# Side-chain recognition between a minibinder and a flavin reductase-like protein

The target was a flavin reductase-like domain-containing protein from Pseudomonadota.

Target sequence: MSPEAAQAVAADPREFRRALGLYATGVAVVTTMAPGGERVGLTINSFASVSLDPPLILWSLAKTSPRLGLFSAASHFAVNILSRDQEALCLRFSRPGEDRFAGLDTEAGAGGVPLVPGSLAQMECAREQVVDGGDHLILIGRVLRHRRTEGAEALVFCNGAFTGVPTRRN

Starting binder sequence: VHFFFYTYKQLEEDANELYDLIIAGKFSKDYLSDDEVEFYDQVAQDFMDRNDLDSIEDVLDFLAKRRKQ

Folding the sequences together gives this model.
């Protein structure tokens, strides 16, 4: 049997969104501080590494996001890569609610941004560049400091479902 | 990019919340925060994608039938 024929995106935008969903990603909460001192955060799966020297990463944010103005103007942000045990936190920062940070003891990072406890890894960034990406902005950060947790497993998202990374043998 | 981060059962539960809001005439910025509007717009899109539905009206019809079961 031949593979399905390739198709243009405009012919079936739904199939394009489905194809994008097949790419397995980690999950992160990106955090910053609003000018009024409020902690701000949202769940993403668009994190990617960019460069080791200089140390750069990126993520993207929908132009329809209520937080677009805050993140595009922020001088600093943190990428808090979630561990397998943090599925509830992923949901909290991707759903509406009164206070996403309620009961969460954050540590202050570079630029005063909140760091999410229990994260698999944290990358404290200065904003390097904001790039137009169509219906998203691409936010490039220069990593100032980083931290990771040994022995923790990543939270993985693929095909509309959460999963984990298999345990190493040996 | 915001993807639906949990089970298909949760997606149907969220879509039923959207159904209730629309039927009550409360799916608007008069009643909902910006975060809530963004969330339910995404729920609608994801539910339509999963069930091969083309409109909010189709979503309402689909859910109405399931509620009778």
């Amino acid at each position: 049997m031949s593979p399905e024929a390739a198709q243009a995106v405009a012919a079936d935008p739904r199939e394009f969104r489905r194809a994008l969903g097949l790419y397995a990603t980690g999950v992160a909460v990106v955090t910053t501080m609003a000018p009024g001192g409020e902690r701000v955060g949202l769940t993403i799966n668009s994190f990617a590494s960019v460069s080791l020297d200089p140390p750069l990463i990126l993520w993207s944010l929908a132009k329809t996001s209520p937080r677009l103005g805050l993140f595009s103007a922020a001088s600093h942000f943190a990428v808090n890569i979630l561990s397998r045990d943090q599925e509830a936190l992923c949901l909290r920062f991707s759903r509406p609610g009164e206070d996403r940070f309620a009961g969460l003891d954050t540590e202050a990072g570079a630029g005063g941004v909140p760091l999410v406890p229990g994260s698999l890894a944290q990358m404290e960034c200065a904003r390097e560049q904001v790039v137009d990406g169509g219906d998203h902005l691409i936010l490039i950060g220069r990593v100032l400091r980083h931290r990771r947790t040994e022995g923790a497993e990543a939270l993985v998202f693929c095909n509309g479902a959460f999963t984990g990374v298999p345990t190493r043998r040996n | 990019v915001h993807f639906f981060f949990y089970t298909y059962k949760q997606l149907e539960e969220d879509a039923n919340e959207l159904y209730d809001l629309i039927i009550a005439g409360k799916f608007s910025k008069d009643y909902l925060s910006d975060d809530e509007v963004e969330f339910y717009d995404q729920v609608a899109q994801d539910f339509m994608d999963r069930n091969d539905l083309d409109s909010i009206e189709d979503v309402l019809d689909f859910l109405a039938k399931r509620r009778k079961q």

Every structure and every verdict on binding here came from computation, and none from measurement.

## The N-terminal loop and second helix of the binder

With F5P/D35L/L53V, the binder was predicted to bind worse than the starting design, which remained the baseline. Binder Phe5 had rested against target Val27, Thr43, Asn45, Cys90, Phe157 and Phe162, a largely nonpolar pocket. Binder Asp35 had formed a salt bridge with target Arg67, and binder Leu53 a backbone hydrogen bond with target Arg14. The candidate could not be placed reliably, so an underfilled pocket and a missing charge pair were only plausible causes.

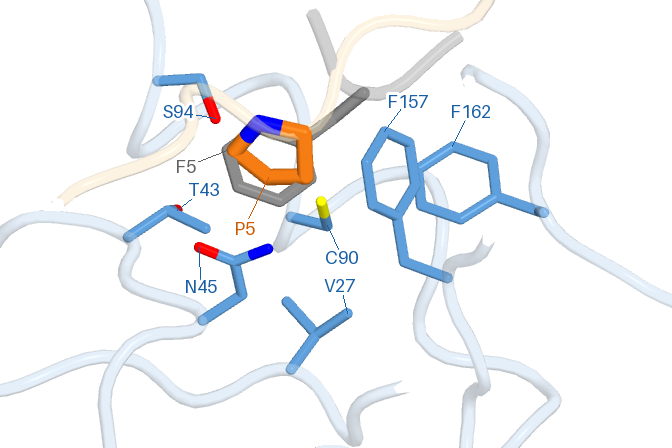
F5P, with the old side chain in gray, the new one in orange, and target residues including Val27, Cys90 and Phe157 in blue. Here and below, any dashes link polar atoms that lie close in one sampled model; only those that persist from model to model count as bonds in the text.

Candidate F5V/D34F/E38Q showed essentially no change in predicted affinity and was not kept. Binder Val5 still occupied the pocket, trading target Cys90 and Phe162 for Ile44. On the second helix, binder Asp34 and Glu38 had both leaned on target Pro66, but Phe34 found no lasting partner and Gln38 only grazed the surface. New contacts from binder Thr7 and Tyr8 to target Asn159, Ala161 and Phe162 may have offset these losses.

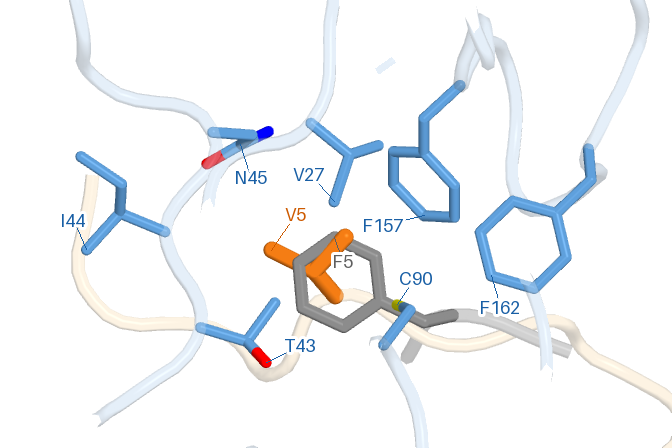
F5V among target Val27, Ile44, Cys90, Phe157 and Phe162.

Grafting Q10A/D35Q/F39S onto the baseline greatly loosened its predicted grip. Binder Gln10, on the first helix, had only brushed target Arg95, whereas Phe39, on the second, had lain against target Arg95 and Pro96. Serine offered little to replace that ring, and glutamine at 35 lacked the charge to pair with target Arg67. Either could have mattered, but no dependable bound structure emerged.

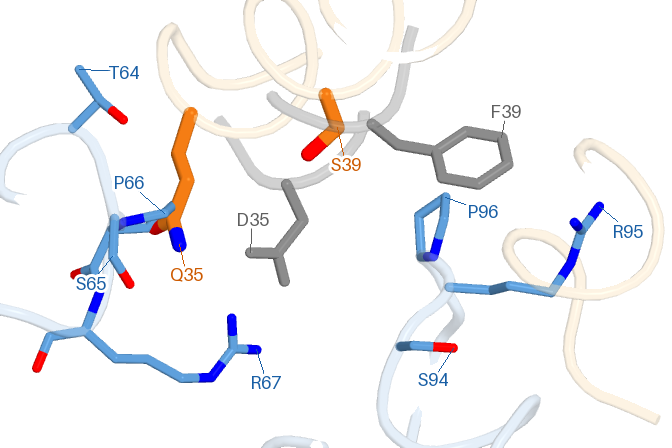
F39S and D35Q laid onto the baseline pose, near target Pro66, Arg67, Arg95 and Pro96.

When Y6E/D35A/F39I was made, the binder was expected to bind far worse, and its position on the target was uncertain. Binder Tyr6 had lightly touched target Leu91, Phe157, Gly160 and Phe162, nonpolar surroundings probably ill suited to glutamate. The candidate also gave up the acid facing target Arg67 and the flat ring against target Pro96, so no single swap could be blamed.

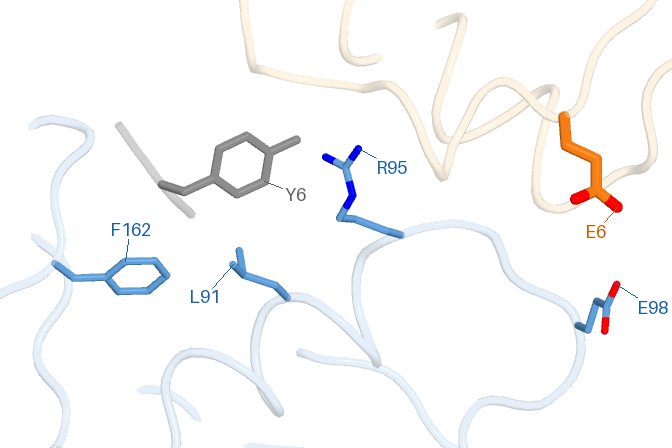
Y6E laid onto the baseline pose, near target Leu91, Arg95, Glu98 and Phe162.

V1M alone brought no appreciable change in computed affinity, and the starting design stayed as the baseline. Binder Val1 had skimmed target Asn45, Ser46, Ser60 and His136. The longer methionine settled against target Leu20, but this nonpolar contact at the end of the chain apparently added little.

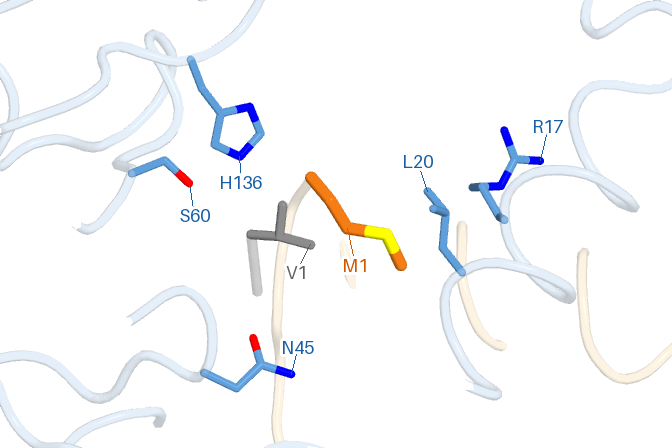
V1M with target Arg17, Leu20, Asn45, Ser60 and His136.

Adding V1M/F4I/F5L/E38Y improved the modelled grip, and this candidate became the baseline. Binder Tyr38 spread across target Thr64, Ser65 and Pro66, where glutamate had met only the proline. Binder Leu5 held target Val27, Asn45, Cys90 and Phe157, while Ile4, like the phenylalanine before it, hardly reached Phe157. Binder Met1 made a backbone hydrogen bond with target His136, and binder Glu17 gained a salt bridge with target Arg95. The broad ring at 38 and the leucine at 5 were plausible contributors, though this candidate did not separate them.

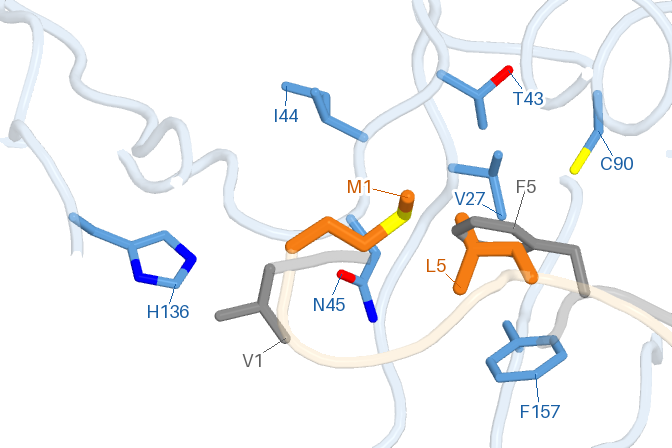
F5L and V1M with target Val27, Asn45, Cys90, His136 and Phe157.

## The target loops around Pro66, Arg95 and Gly160

With Y38M, the binder was predicted to bind far worse, and no trustworthy pose was found. Binder Tyr38 had covered the target loop from Thr64 to Pro66. Aromatic rings stack well on proline, and flexible methionine probably could not supply the same flat face.

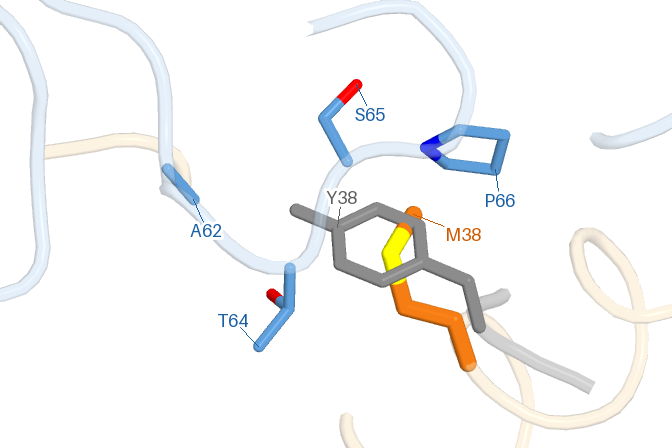
Y38M beside target Ala62, Thr64, Ser65 and Pro66.

Candidate F27Y gave a gain in predicted affinity and was carried forward as the baseline. Neither ring at this binder loop position made lasting contact with the target. Elsewhere, binder Met1 reached target Ile44, and binder Gln10 formed a hydrogen bond with target Glu87. The effect was presumably indirect, since no contact at position 27 explained it.

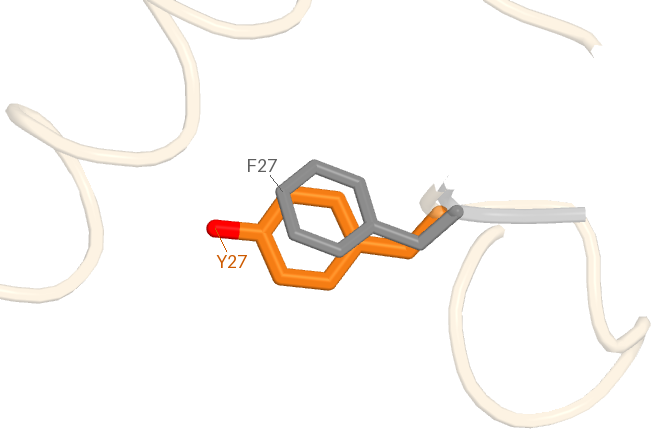
F27Y, with no target residue near enough to be drawn.

Grafting Y6I/Y8F/E36Q onto this baseline loosened its computed grip. Binder Ile6 still met target Leu91 but could not reproduce the hydrogen bond from Tyr6 to target Arg95. Binder Phe8 moved against target Asn159 and Gly160, adding a hydrogen bond between backbones, and binder Gln36 stayed on target Pro96. Meanwhile binder Leu5 shifted from target Val27 and Cys90 toward Thr43 and Ile44, and the bond to target Glu87 disappeared. The losses seemed to outweigh the gains.

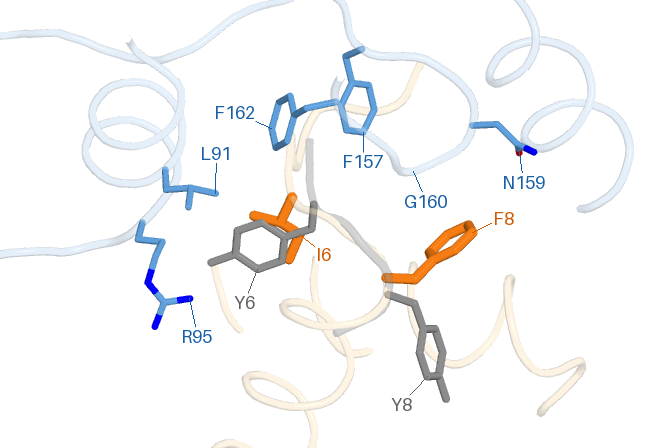
Y6I and Y8F with target Leu91, Arg95, Asn159 and Gly160.

## The Phe157 pocket and the arginine-rich target helix

When L5F was made, the binder was expected to bind far worse. Binder Leu5 had sat among target Val27, Asn45, Cys90 and Phe157, but the restored phenylalanine merely grazed Phe157 and Gly160. Binder Met1 also lost target His136, and binder Phe3 left target Leu20 and Gly21. Phenylalanine had fitted the pocket in the starting design, so the preference for leucine appeared to depend on the swaps adopted since.

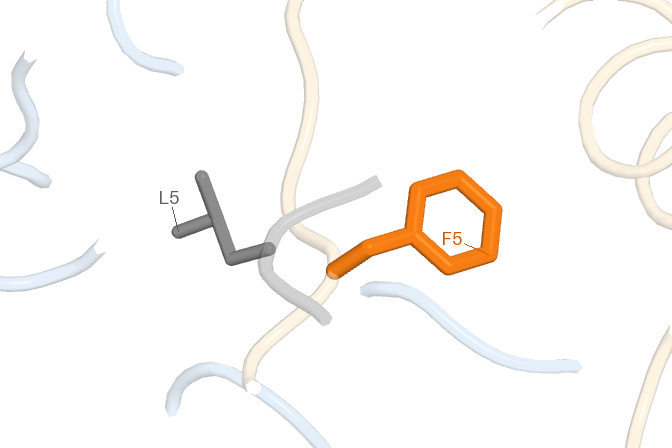
L5F, with the baseline binder laid onto the new pose and no target residue within drawing range.

Candidate F3N/L5S/E36V/D49K showed a large loss in predicted affinity and had no reliable placement. Small polar groups replaced binder Phe3, which had covered target Leu20, Gly21 and Phe157, and Leu5 in the pocket. Binder Glu36 had rested on target Pro96, while binder Asp49 had paired with target Arg14 and Arg17. Lost nonpolar packing and a reversed charge could both have contributed.

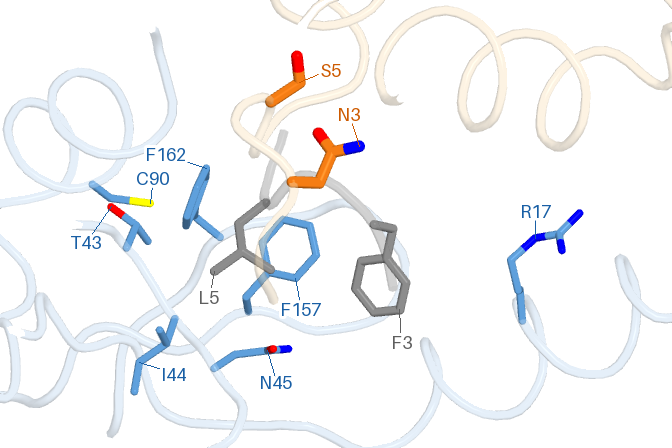
L5S and F3N laid onto the baseline pose, near target Arg17, Asn45, Cys90 and Phe157.

Introducing D49K by itself sharply loosened the modelled grip. Binder Lys49, on the second helix, kept the backbone hydrogen bond to target Arg18 and lay against Arg17 and Arg18. However, the salt bridges to target Arg14 and Arg17 were gone, and a positive charge now sat close to Arg17. Exchanging attraction for repulsion was the likely cause.

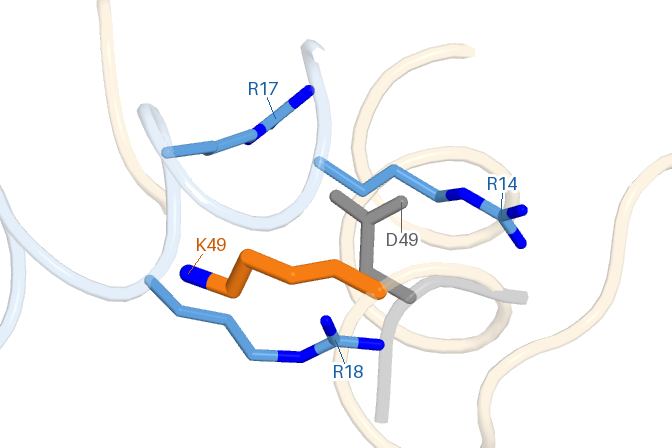
D49K facing target Arg14, Arg17 and Arg18.

With F3Y/L5Q/Q45V/D52I, the binder was predicted to bind far worse. Binder position 3 gained a hydroxyl, and position 5 presented a polar amide to the mostly nonpolar pocket. Binder Gln45 had leaned on target Arg17, and binder Asp52 had made a salt bridge with target Arg18 that isoleucine could not form. Without a credible pose, these effects could not be untangled.

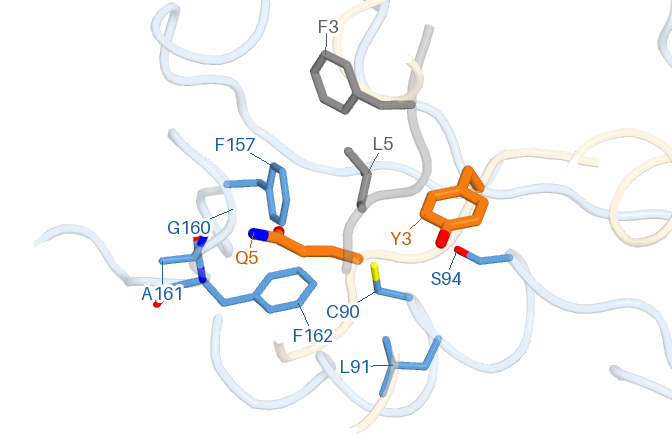
L5Q and F3Y laid onto the baseline pose, near target Cys90, Leu91, Phe157 and Phe162.

F3N/L5W/R50W brought a large loss in computed affinity. Binder Trp5 did reach the pocket, meeting target Thr43, Asn45, Cys90, Phe157 and Phe162, but Asn3 held none of the former contacts of Phe3. Binder position 50 remained at the fringe, near target Arg18. Binder Met1, His2 and Tyr6 also lost interactions, suggesting that the missing ring, the bulky tryptophan or both had disturbed the N-terminal loop.

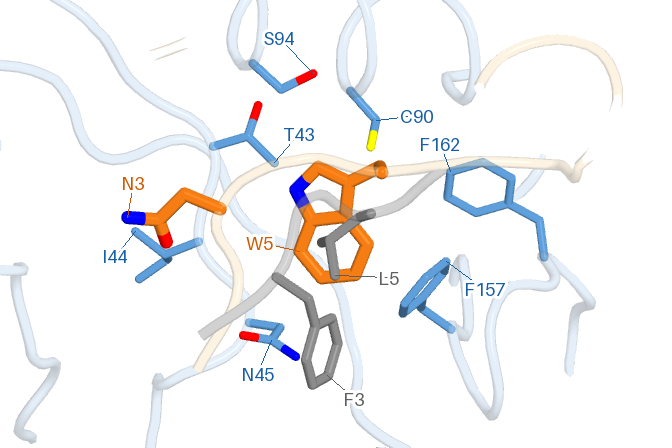
L5W and F3N with target Thr43, Asn45, Cys90, Phe157 and Phe162.

## The binder face against target Pro66 and Pro96

Grafting Y8Q/D35N/Y38F/L53M onto the baseline weakened its predicted grip. Binder Phe38 covered the same target loop as tyrosine, Gln8 still only brushed target Gly160, and Met53 retained the backbone hydrogen bond to target Arg14. Binder Asn35 stayed on target Pro66 but lost the salt bridge with Arg67, and binder Tyr6 lost its hydrogen bond to target Arg95. These polar losses offered the simplest explanation, although no swap was isolated.

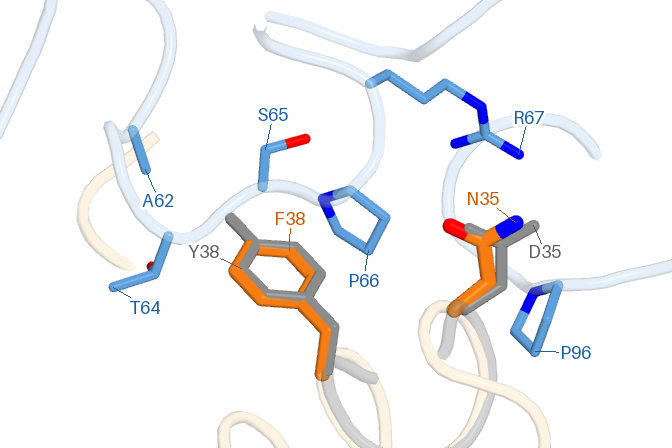
Y38F and D35N beside target Thr64, Ser65, Pro66 and Arg67.

When F39Y was made, the binder was expected to bind far worse. Binder Tyr39 kept the packing against target Ser94, Arg95 and Pro96 and even added a hydrogen bond to Arg95, so the local contacts did not explain the result. Binder Met1, His2 and Phe3 lost target Ile44, Leu20 and Gly21, respectively, perhaps because accommodating the hydroxyl shifted the whole binder.

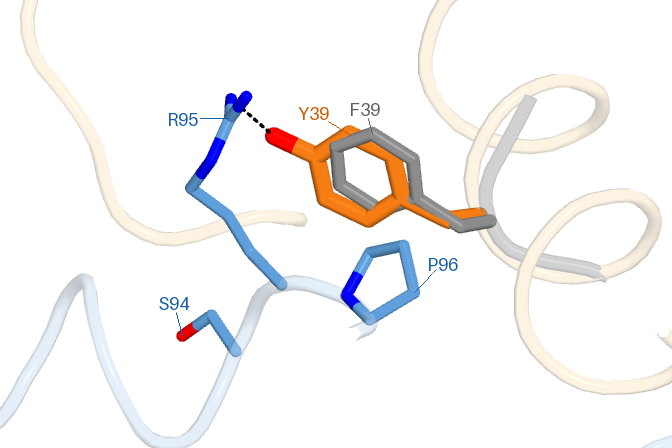
F39Y against target Ser94, Arg95 and Pro96.

## The N-terminal tip of the binder

Candidate H2Y/D14P/D54N gave a gain in predicted affinity and became the baseline. Binder His2 had rested on target Leu20, whereas Tyr2 lay against target Gly21, Phe157, Asn159 and Gly160 and hydrogen-bonded to the Gly160 backbone. Binder Met1 left target Ile44 and His136 for Leu20 and the backbone of Arg17, and binder Phe3 also turned to Arg17. The other swaps removed salt bridges from binder Asp14 to target Arg95 and from binder Asp54 to target Arg14. The reseated tip may have more than repaid those losses, but Tyr2 was never tested alone.

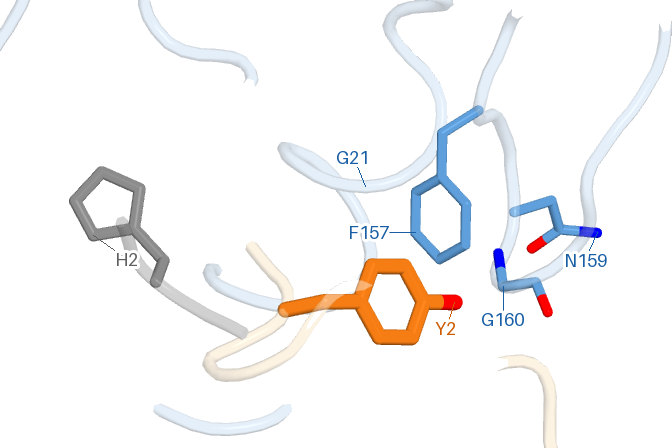
H2Y, with the previous binder laid onto the new pose, beside target Gly21, Phe157, Asn159 and Gly160.

Adding M1I/F39K/Q45W greatly loosened the modelled grip and left the bound arrangement unresolved. Binder Met1 had nestled against target Arg17 and Leu20, where branched isoleucine might fit differently, and binder Gln45 had only skimmed Arg17. Lysine replaced the ring of binder Phe39 with a positive charge at a site facing target Arg95, a likely but unproven source of the loss.

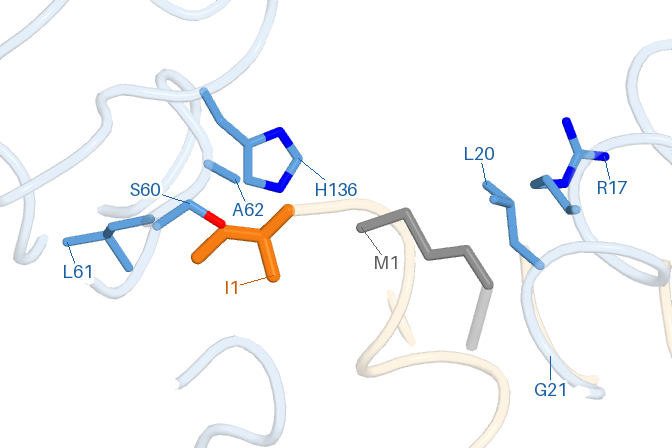
M1I laid onto the baseline pose, near target Arg17, Leu20, Gly21 and His136.

## The interface as a whole

The best design of the series carried V1M/H2Y/F4I/F5L/D14P/F27Y/E38Y/D54N. It was predicted to bind far better than the starting design, and its interface was modelled with confidence.

Final binder sequence: MYFILYTYKQLEEPANELYDLIIAGKYSKDYLSDDEVYFYDQVAQDFMDRNDLNSIEDVLDFLAKRRKQ

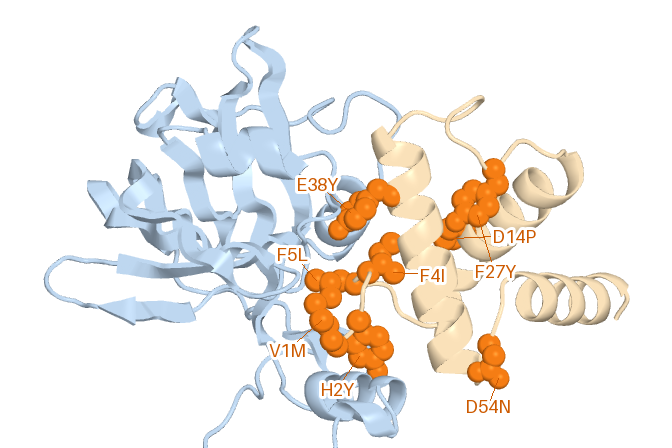
The final complex, with the target in pale blue, the binder in pale orange and the side chains that differ from the start as orange spheres.

The predictions favored a binder whose N-terminal loop placed a medium-sized nonpolar side chain, here Leu5, in the target pocket around Val27 and Phe157. Restoring phenylalanine there was costly, and candidates with polar residues, proline or tryptophan also fared worse, though always alongside other swaps. Binder Tyr2, Phe3 and Tyr6 completed the favored loop, again on the evidence of combined swaps. Away from the interface, tyrosine was preferred to phenylalanine at binder position 27.

On the second helix, the predictions favored aromatic rings against the target prolines, with binder Tyr38 on Pro66 and binder Phe39 on Pro96. Methionine at 38 and even tyrosine at 39 were swaps to avoid. They also favored acids opposite target arginines, most clearly binder Asp49 against Arg14 and Arg17, where lysine was heavily penalized, and more tentatively binder Asp35 and Asp52 against Arg67 and Arg18. Not every charge pair was needed, since the best design did without those from binder positions 14 and 54.